# Side-chain swaps in a minibinder for GreA

The target was transcription elongation factor GreA from Pseudomonadota.

Target sequence: MVDDFRTLITPEGLARFQQELRQLQEERRQVCAIVSWAAGNGDRSENGDYIYNKQRLRQIDRRCDWLARRLENATVVRPEHQTAQGRVRFGSTVTYIDEDDRSHRIRIVGYDEADMQRGEISIGSPVARALMGKTAGAGVEVETPQGVKSLDIEEVS

Starting binder sequence: SKTRAQREADEMLDRLVDPLLHTPHGPENRPNLERIYRVYRDYLRERGLKEQEARLEKIINFFRR

Predicted starting complex, target first:
């Protein structure tokens, strides 16, 4: 089995990447039709609309290539199917208290699917690495440029 | 004692650390880290804040590892 954490992804993250790829492929068809029409009806390679759509096409192709490779190599992890036993693992939601008594609720997800607005952090981040394998009630230390910081795990789900 | 500009820059650097603790380490993230470094460095150099620039360097080097 491949043990590269960079291939891990949540079911939700997988679905979002698949949707993005489908949307870009649809846009790509529209952009290609515009480029082909302009080229087929005469030399328009120097006009702004032709140049703009060629640039967009390259952007779409780069993103689609990245998405396709990410999806091809993805290892989907369903947290409810893991033997977590109350320990922090990929896909866990963790509530922890920092040294300033501020509560943080975060979910540990894959490298490139994390969105801070959804309360997600990447499995490769310093905080996520420090929390991994720990249980509720555990004290966790995270090295920072300002010194070692203590986090108290309040809840793991 | 620190000037107002020095205090404000120190607070800015304090706020920089937390987001970086939630960002993944590794070569794929290095370009974003270097972009952040250049933006903050240029801000500090423009204001002559050499002590804070050195502090920025320590912060960035920590995450480069």

All structures and all changes in binding described here came from computation, not from experiment.

## 1. V17A/P24F

The double swap V17A/P24F ranked worse than the starting binder, which served as the first reference. V17, in the binder's first helix, had rested against target P145 and Q146, while P24, in the following loop, had lain against target Y111, S122 and G124. The variant could not be placed reliably on the target, so its new contacts were unknown. Alanine offers less nonpolar surface than valine, and replacing proline frees the backbone, but neither effect was tested alone.

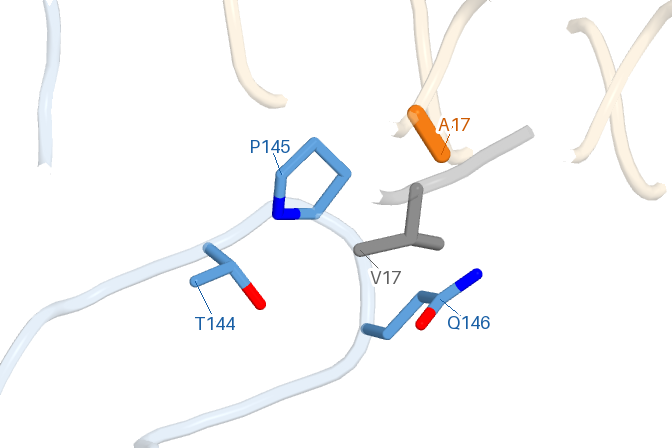
V17A is shown beside target T144, P145 and Q146, with the old side chain in gray, the new one in orange and the target's residues in blue. These views use one predicted model apiece and draw its polar contacts as dashes; the text counts only contacts that most of the models share.

## 2. L21N

L21N produced a predicted loss. In the reference, this leucine of the first helix nestled against target P126 and T144, and its backbone formed a hydrogen bond with that of target V127. No dependable model of the complex emerged with asparagine. The two side chains are similar in size, which suggested that a polar amide was a poor substitute for hydrocarbon at this site.

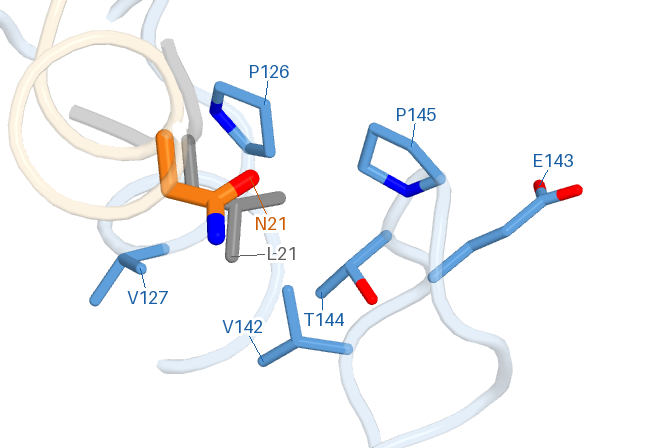
L21N is shown with target P126, V127 and the stretch from V142 to P145.

## 3. L21F/I59F

Computed binding went down with L21F/I59F. The swaps put aromatic rings in place of the leucine touching target P126 and T144 and of an isoleucine in the binder's third helix that touched target P145. The binding geometry was again uncertain. Both positions stayed hydrophobic, so size or shape was the likelier problem, although the loss could not be assigned to either ring.

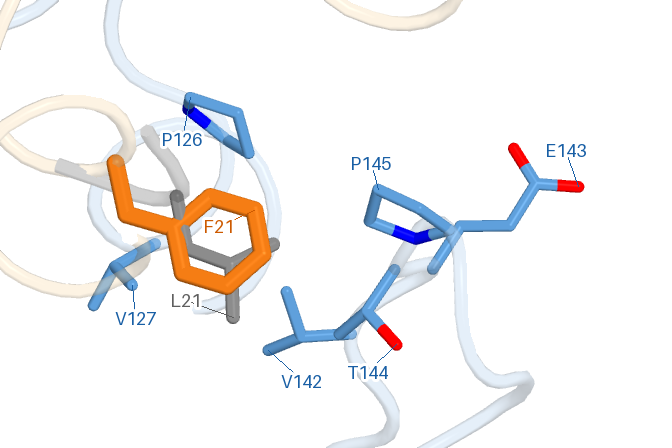
L21F is shown with nearby target residues, including P126, V127 and T144.

## 4. D18F/N29H

D18F/N29H gave a predicted gain. Neither D18, in the binder's first helix, nor N29, in the loop, had made lasting contact with the target. After the swaps, F18 lay against target H104 and H29 against target Y111, although binder P24 lost its contact with target G124. Rings present broad faces to other rings, and the added packing plausibly accounted for the improvement, with each swap's share unknown. Both were carried forward in the new reference.

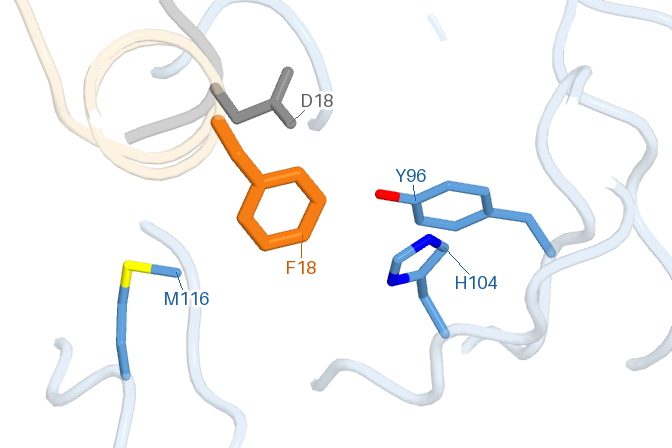
D18F is shown with target Y96, H104 and M116.

## 5. P19Y

The predicted effect of P19Y was large and positive. The proline, in the binder's first helix, had only grazed target M116, whereas the tyrosine settled against it. Elsewhere, binder P24 regained contact with target G124, and binder D14 lost its hydrogen bond to target Q146.

Methionine's flexible, sulfur-containing side chain packs well against aromatic rings. Removing proline, which lacks the backbone NH used in helical hydrogen bonding, may also have steadied the helix. Both effects could have contributed, and this variant became the reference.

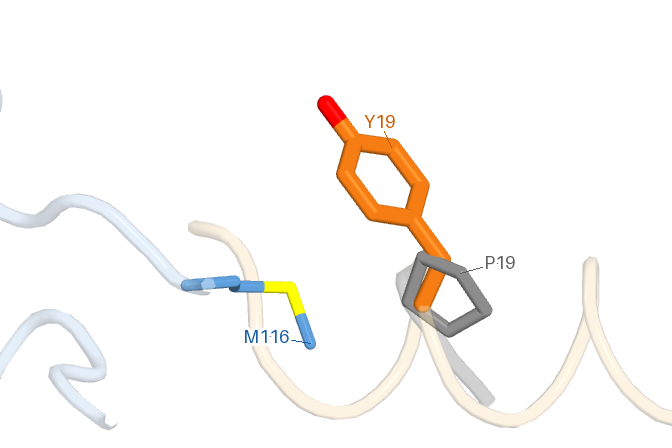
P19Y is shown next to target M116.

## 6. P24Y/H25N/N32D

The triple swap P24Y/H25N/N32D ranked better. In the binder's loop, Y24 merely brushed target G124, S125 and P126, giving up the proline's packing against Y111, S122 and G124. At the next binder position, histidine had touched target P126, while N25 instead met target Y111 and hydrogen-bonded to S122. In the binder's second helix, N32 had been free of the target, and D32 brought a negative charge close to target D112, ordinarily an unfavorable pairing.

Nearby, the backbone of binder H22 gained hydrogen bonds to target S125 and to the backbone of target S122, and binder T23 reached target M116. The loop appeared to have shifted into a better hydrogen-bonded arrangement, though no single swap could be credited. All three entered the reference.

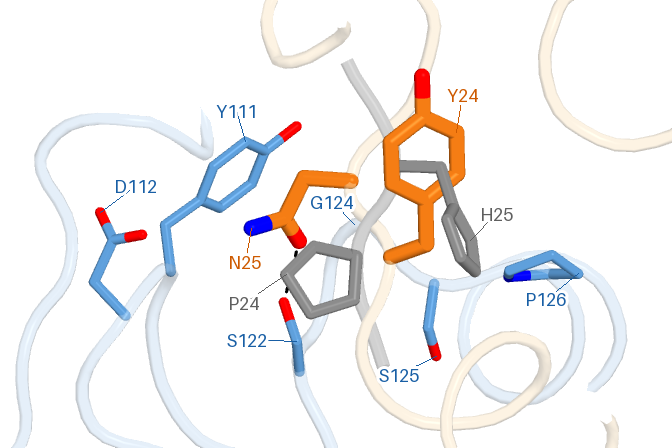
H25N and P24Y are shown with target Y111, D112, S122, G124, S125 and P126.

## 7. T23L/H29N

T23L/H29N left computed binding essentially unchanged. L23, at the end of the binder's first helix, kept the threonine's contact with target M116 and extended to I121. Returning binder position 29 to asparagine removed its contact with target Y111. Binder N25 gained packing and a hydrogen bond with target G124, while binder H22 lost touch with target M116. These changes may have offset one another, or each may have mattered little. The reference was kept.

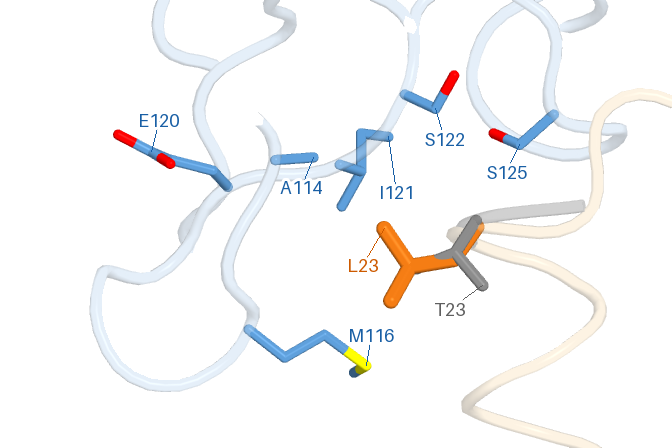
T23L is shown with surrounding target residues, including M116, I121 and S122.

## 8. L21Y

A large predicted loss followed L21Y. The leucine had fitted against target P126 and T144, and the tyrosine variant yielded no trustworthy bound structure. Tyrosine is longer and more rigid than leucine and ends in a polar hydroxyl. This single swap therefore supported the inference that the site suited a compact aliphatic side chain.

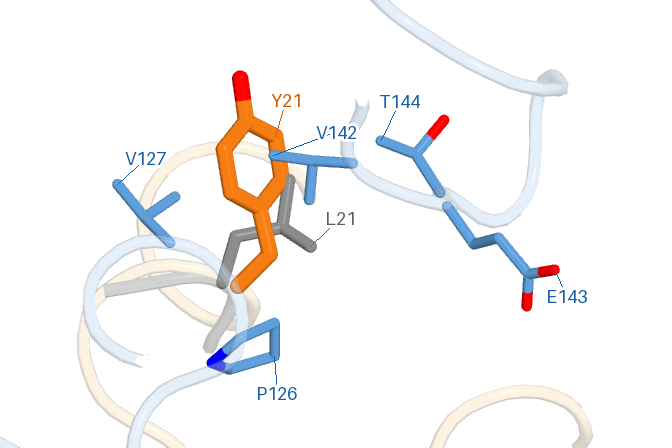
L21Y is shown with target P126, V127, V142, E143 and T144.

## 9. H22L/Y24F/N25S

H22L/Y24F/N25S ranked far worse. In the binder's first helix, L22 retained the histidine's contacts with target I121 and V127 and its backbone hydrogen bond to S125. It lost the hydrogen bond to target Y96, the backbone pairing with S122 and the contact with M116. Binder F18 also came away from target M116.

The loop swaps altered less. F24 skimmed the same target residues as Y24, and S25 preserved the asparagine's interactions with target Y111 and S122 while adding contact with G124. The contacts thus pointed toward H22L, since a leucine side chain cannot hydrogen-bond, but that swap was not isolated.

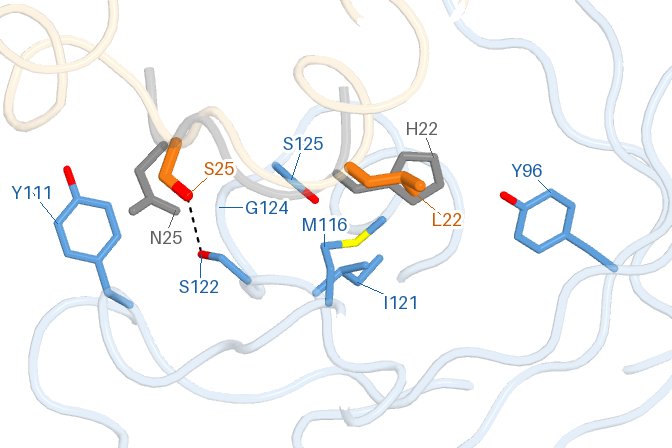
H22L and N25S are shown with target residues including Y96, Y111, M116, I121 and S122.

## 10. Y19F

With Y19F, the predicted effect was neutral. Phenylalanine lay against target M116 just as tyrosine had. The hydroxyl thus appeared dispensable, consistent with the ring supplying the useful contact at this binder position. The reference retained Y19.

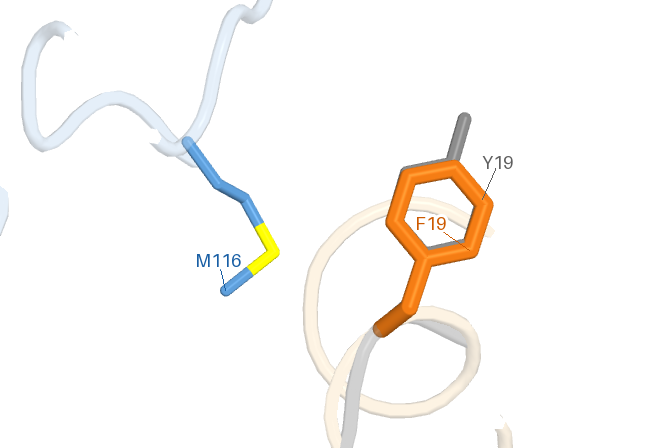
Y19F is shown beside target M116.

## 11. L21N/H29R/F62Y

Computed binding fell sharply with L21N/H29R/F62Y. Binder N21 kept the backbone hydrogen bond to target V127 but lost the leucine's packing against P126 and T144. In the loop, R29 traded the histidine's contact with target Y111 for a salt bridge with D112. In the third helix, Y62 maintained the phenylalanine's contacts with target E143, T144 and P145 and added a hydrogen bond to the E143 backbone. Binder N25 also gained contact with target G124.

L21N had already ranked worse on its own, making it the likeliest cause. Any benefit from the new polar interactions was insufficient to compensate.

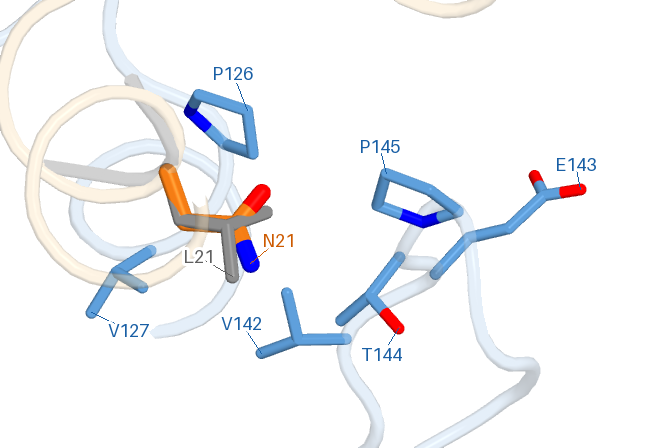
L21N is shown with neighboring target residues, including P126, V127 and T144.

## 12. V17A/L21F/Y24F

The predicted effect of V17A/L21F/Y24F was strongly negative. In the reference, binder V17 touched target P145, L21 touched target P126 and T144, and Y24 made only glancing contact. The variant's position on the target was too uncertain for its contacts to be read. A poorly fitting ring at position 21 would agree with the L21Y result, but V17A had also appeared in an earlier loss, and the three effects could not be separated.

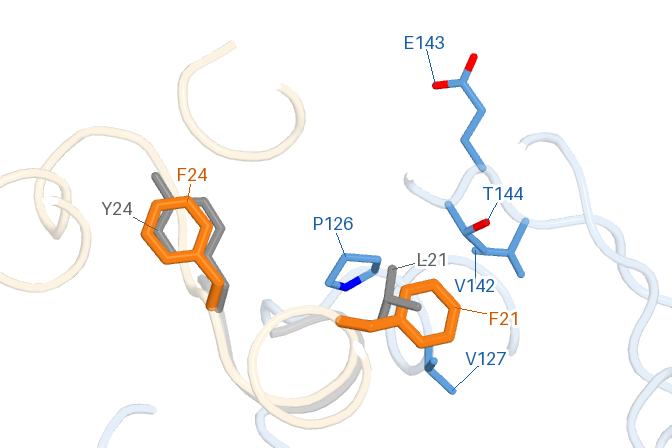
L21F and Y24F are shown with target P126, V127, V142, E143 and T144.

## 13. L21D

L21D ranked far below the reference. The backbone hydrogen bond to target V127 survived, but the side-chain contacts with target P126 and T144 disappeared. A carboxylate is costly to remove from water and cannot replace leucine's nonpolar surface. As with asparagine, the backbone bond alone seemed unable to sustain this position's contribution.

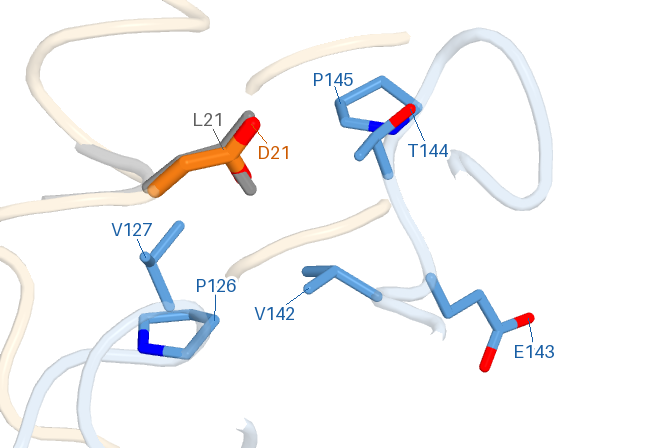
L21D is shown with target P126, V127 and residues V142 to P145.

## 14. Y24W/F62I/F63L

Y24W/F62I/F63L brought a large predicted loss. W24 formed a backbone-to-backbone hydrogen bond with target S125, where the tyrosine had made only light contact. In the binder's third helix, I62 held on to target P145 but no longer reached E143 or T144. L63 lost the phenylalanine's contact with P145 and only brushed target P126.

Aromatic faces pack favorably against proline, so the smaller aliphatic side chains probably covered this target loop less effectively. A cost from the bulky tryptophan could not be excluded.

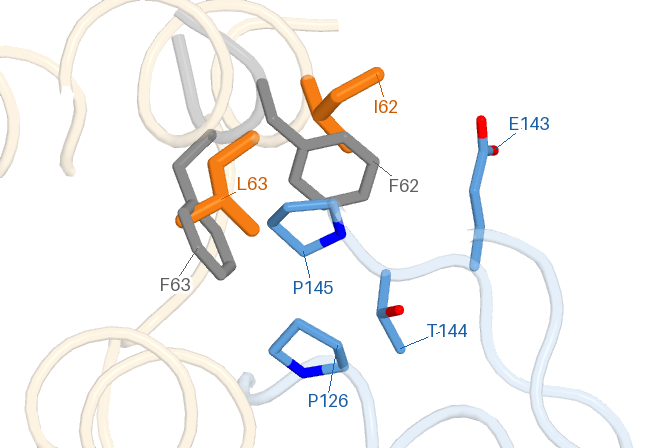
F62I and F63L are shown with target P126, E143, T144 and P145.

## 15. F18L/F62N

Computed binding dropped steeply for F18L/F62N. Binder F18 had by then been in contact with both H104 and M116 of the target, whereas L18 only grazed M116. Binder N62 still touched target T144 and P145 but lost E143. New contacts from binder N25 to target G124 and from binder F63 to target P126 did not make up the difference. Each swap removed a ring and reduced coverage of the target, so either or both could have been responsible.

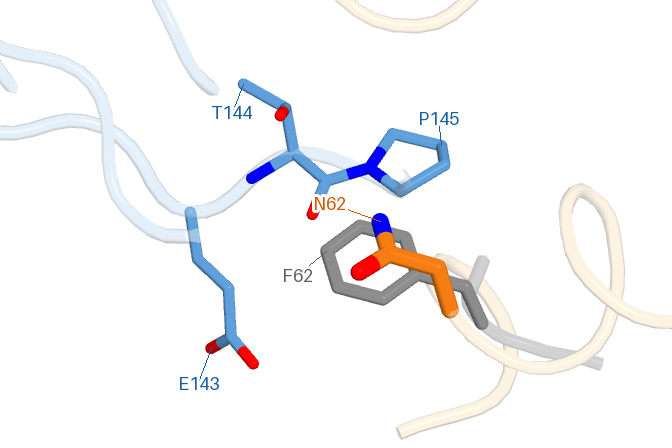
F62N is shown with target E143, T144 and P145.

## 16. H22S

For H22S, the predicted effect was negative. Serine preserved the backbone hydrogen bonds to target S122 and S125 and the contacts with M116 and I121. It lost the hydrogen bond to target Y96 and the packing against V127, presumably because it was too short. Together with the L22 variant, this suggested that histidine suited the site by combining a polar group able to reach Y96 with a ring able to pack against nonpolar neighbors.

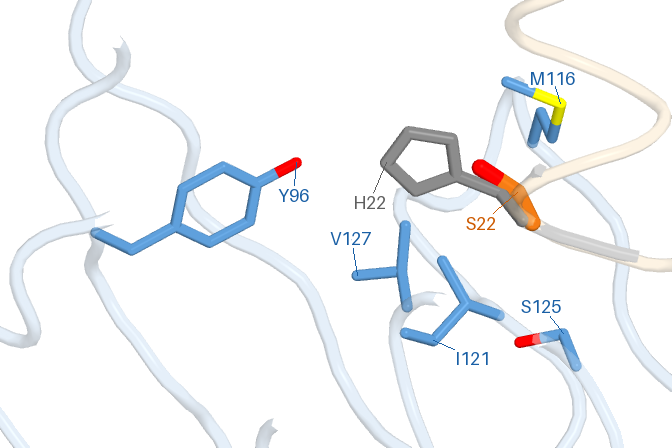
H22S is shown with target Y96, M116, I121, S125 and V127.

## 17. Y19L/R55M/F63W

Y19L/R55M/F63W ranked worse. Binder L19 made only marginal contact with target M116, where the tyrosine had been well seated. In the third helix, R55 had brushed target Q146, and M55 had no lasting contact. W63 kept the phenylalanine's contact with target P145 and added P126. Binder D14 and V17 regained their interactions with target Q146, but binder H22 lost its backbone pairing with target S122.

Weaker packing against M116 would fit the earlier results at position 19, although the other swaps may have contributed. The reference was unchanged.

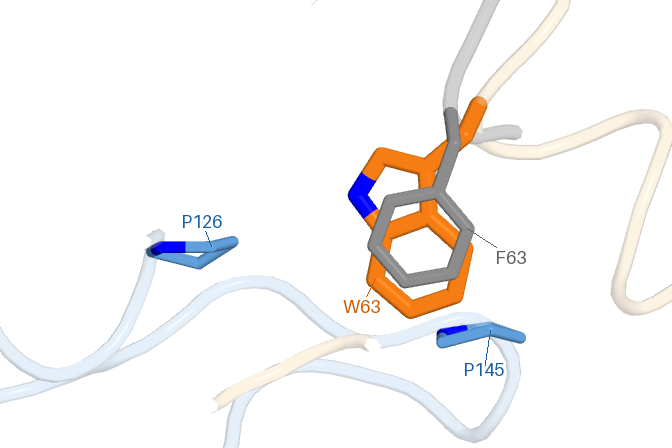
F63W is shown with target P126 and P145.

## What the predictions favor against GreA

The best design was variant 6, which carried D18F/P19Y/P24Y/H25N/N29H/N32D. It ranked far better than the starting binder, and its interface was predicted with confidence.

Final binder sequence: SKTRAQREADEMLDRLVFYLLHTYNGPEHRPDLERIYRVYRDYLRERGLKEQEARLEKIINFFRR

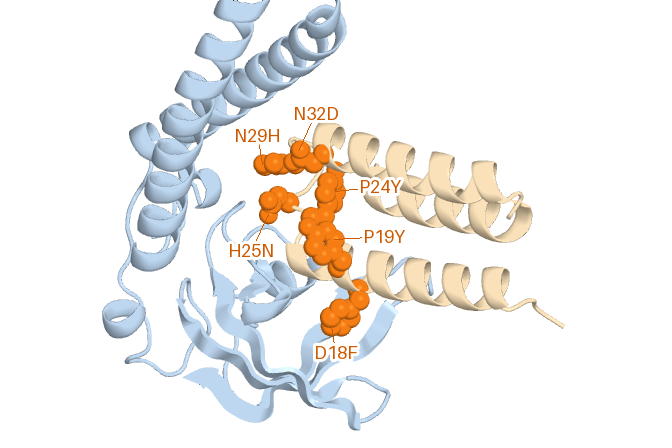
The whole final complex is shown with the target in pale blue, the binder in pale orange and the side chains that differ from the start as orange spheres.

The predictions favored a first helix with leucine at position 21, against target P126 and T144, and histidine at 22, hydrogen-bonded to target Y96. Both residues also made backbone hydrogen bonds to the target. Binder position 19 favored an aromatic ring against target M116, with tyrosine and phenylalanine ranking alike. Support for F18 against target H104 and M116, V17 against target P145, and the aromatic pair F62 and F63 around P145 came only from combined swaps.

In the binder's loop, the favored design had a small polar residue, N25, bonded to target S122, along with H29 against target Y111 and a salt bridge from E28 to target R6. Their individual worth was unresolved, as was that of Y24 and of D32, which sat near a like charge.

The predictions argued most clearly against polar, charged or aromatic replacements for binder L21 and against giving up H22. Variants that replaced the binder's rings at 18, 19, 62 or 63 with smaller non-aromatic side chains also ranked worse, even when they gained contacts elsewhere.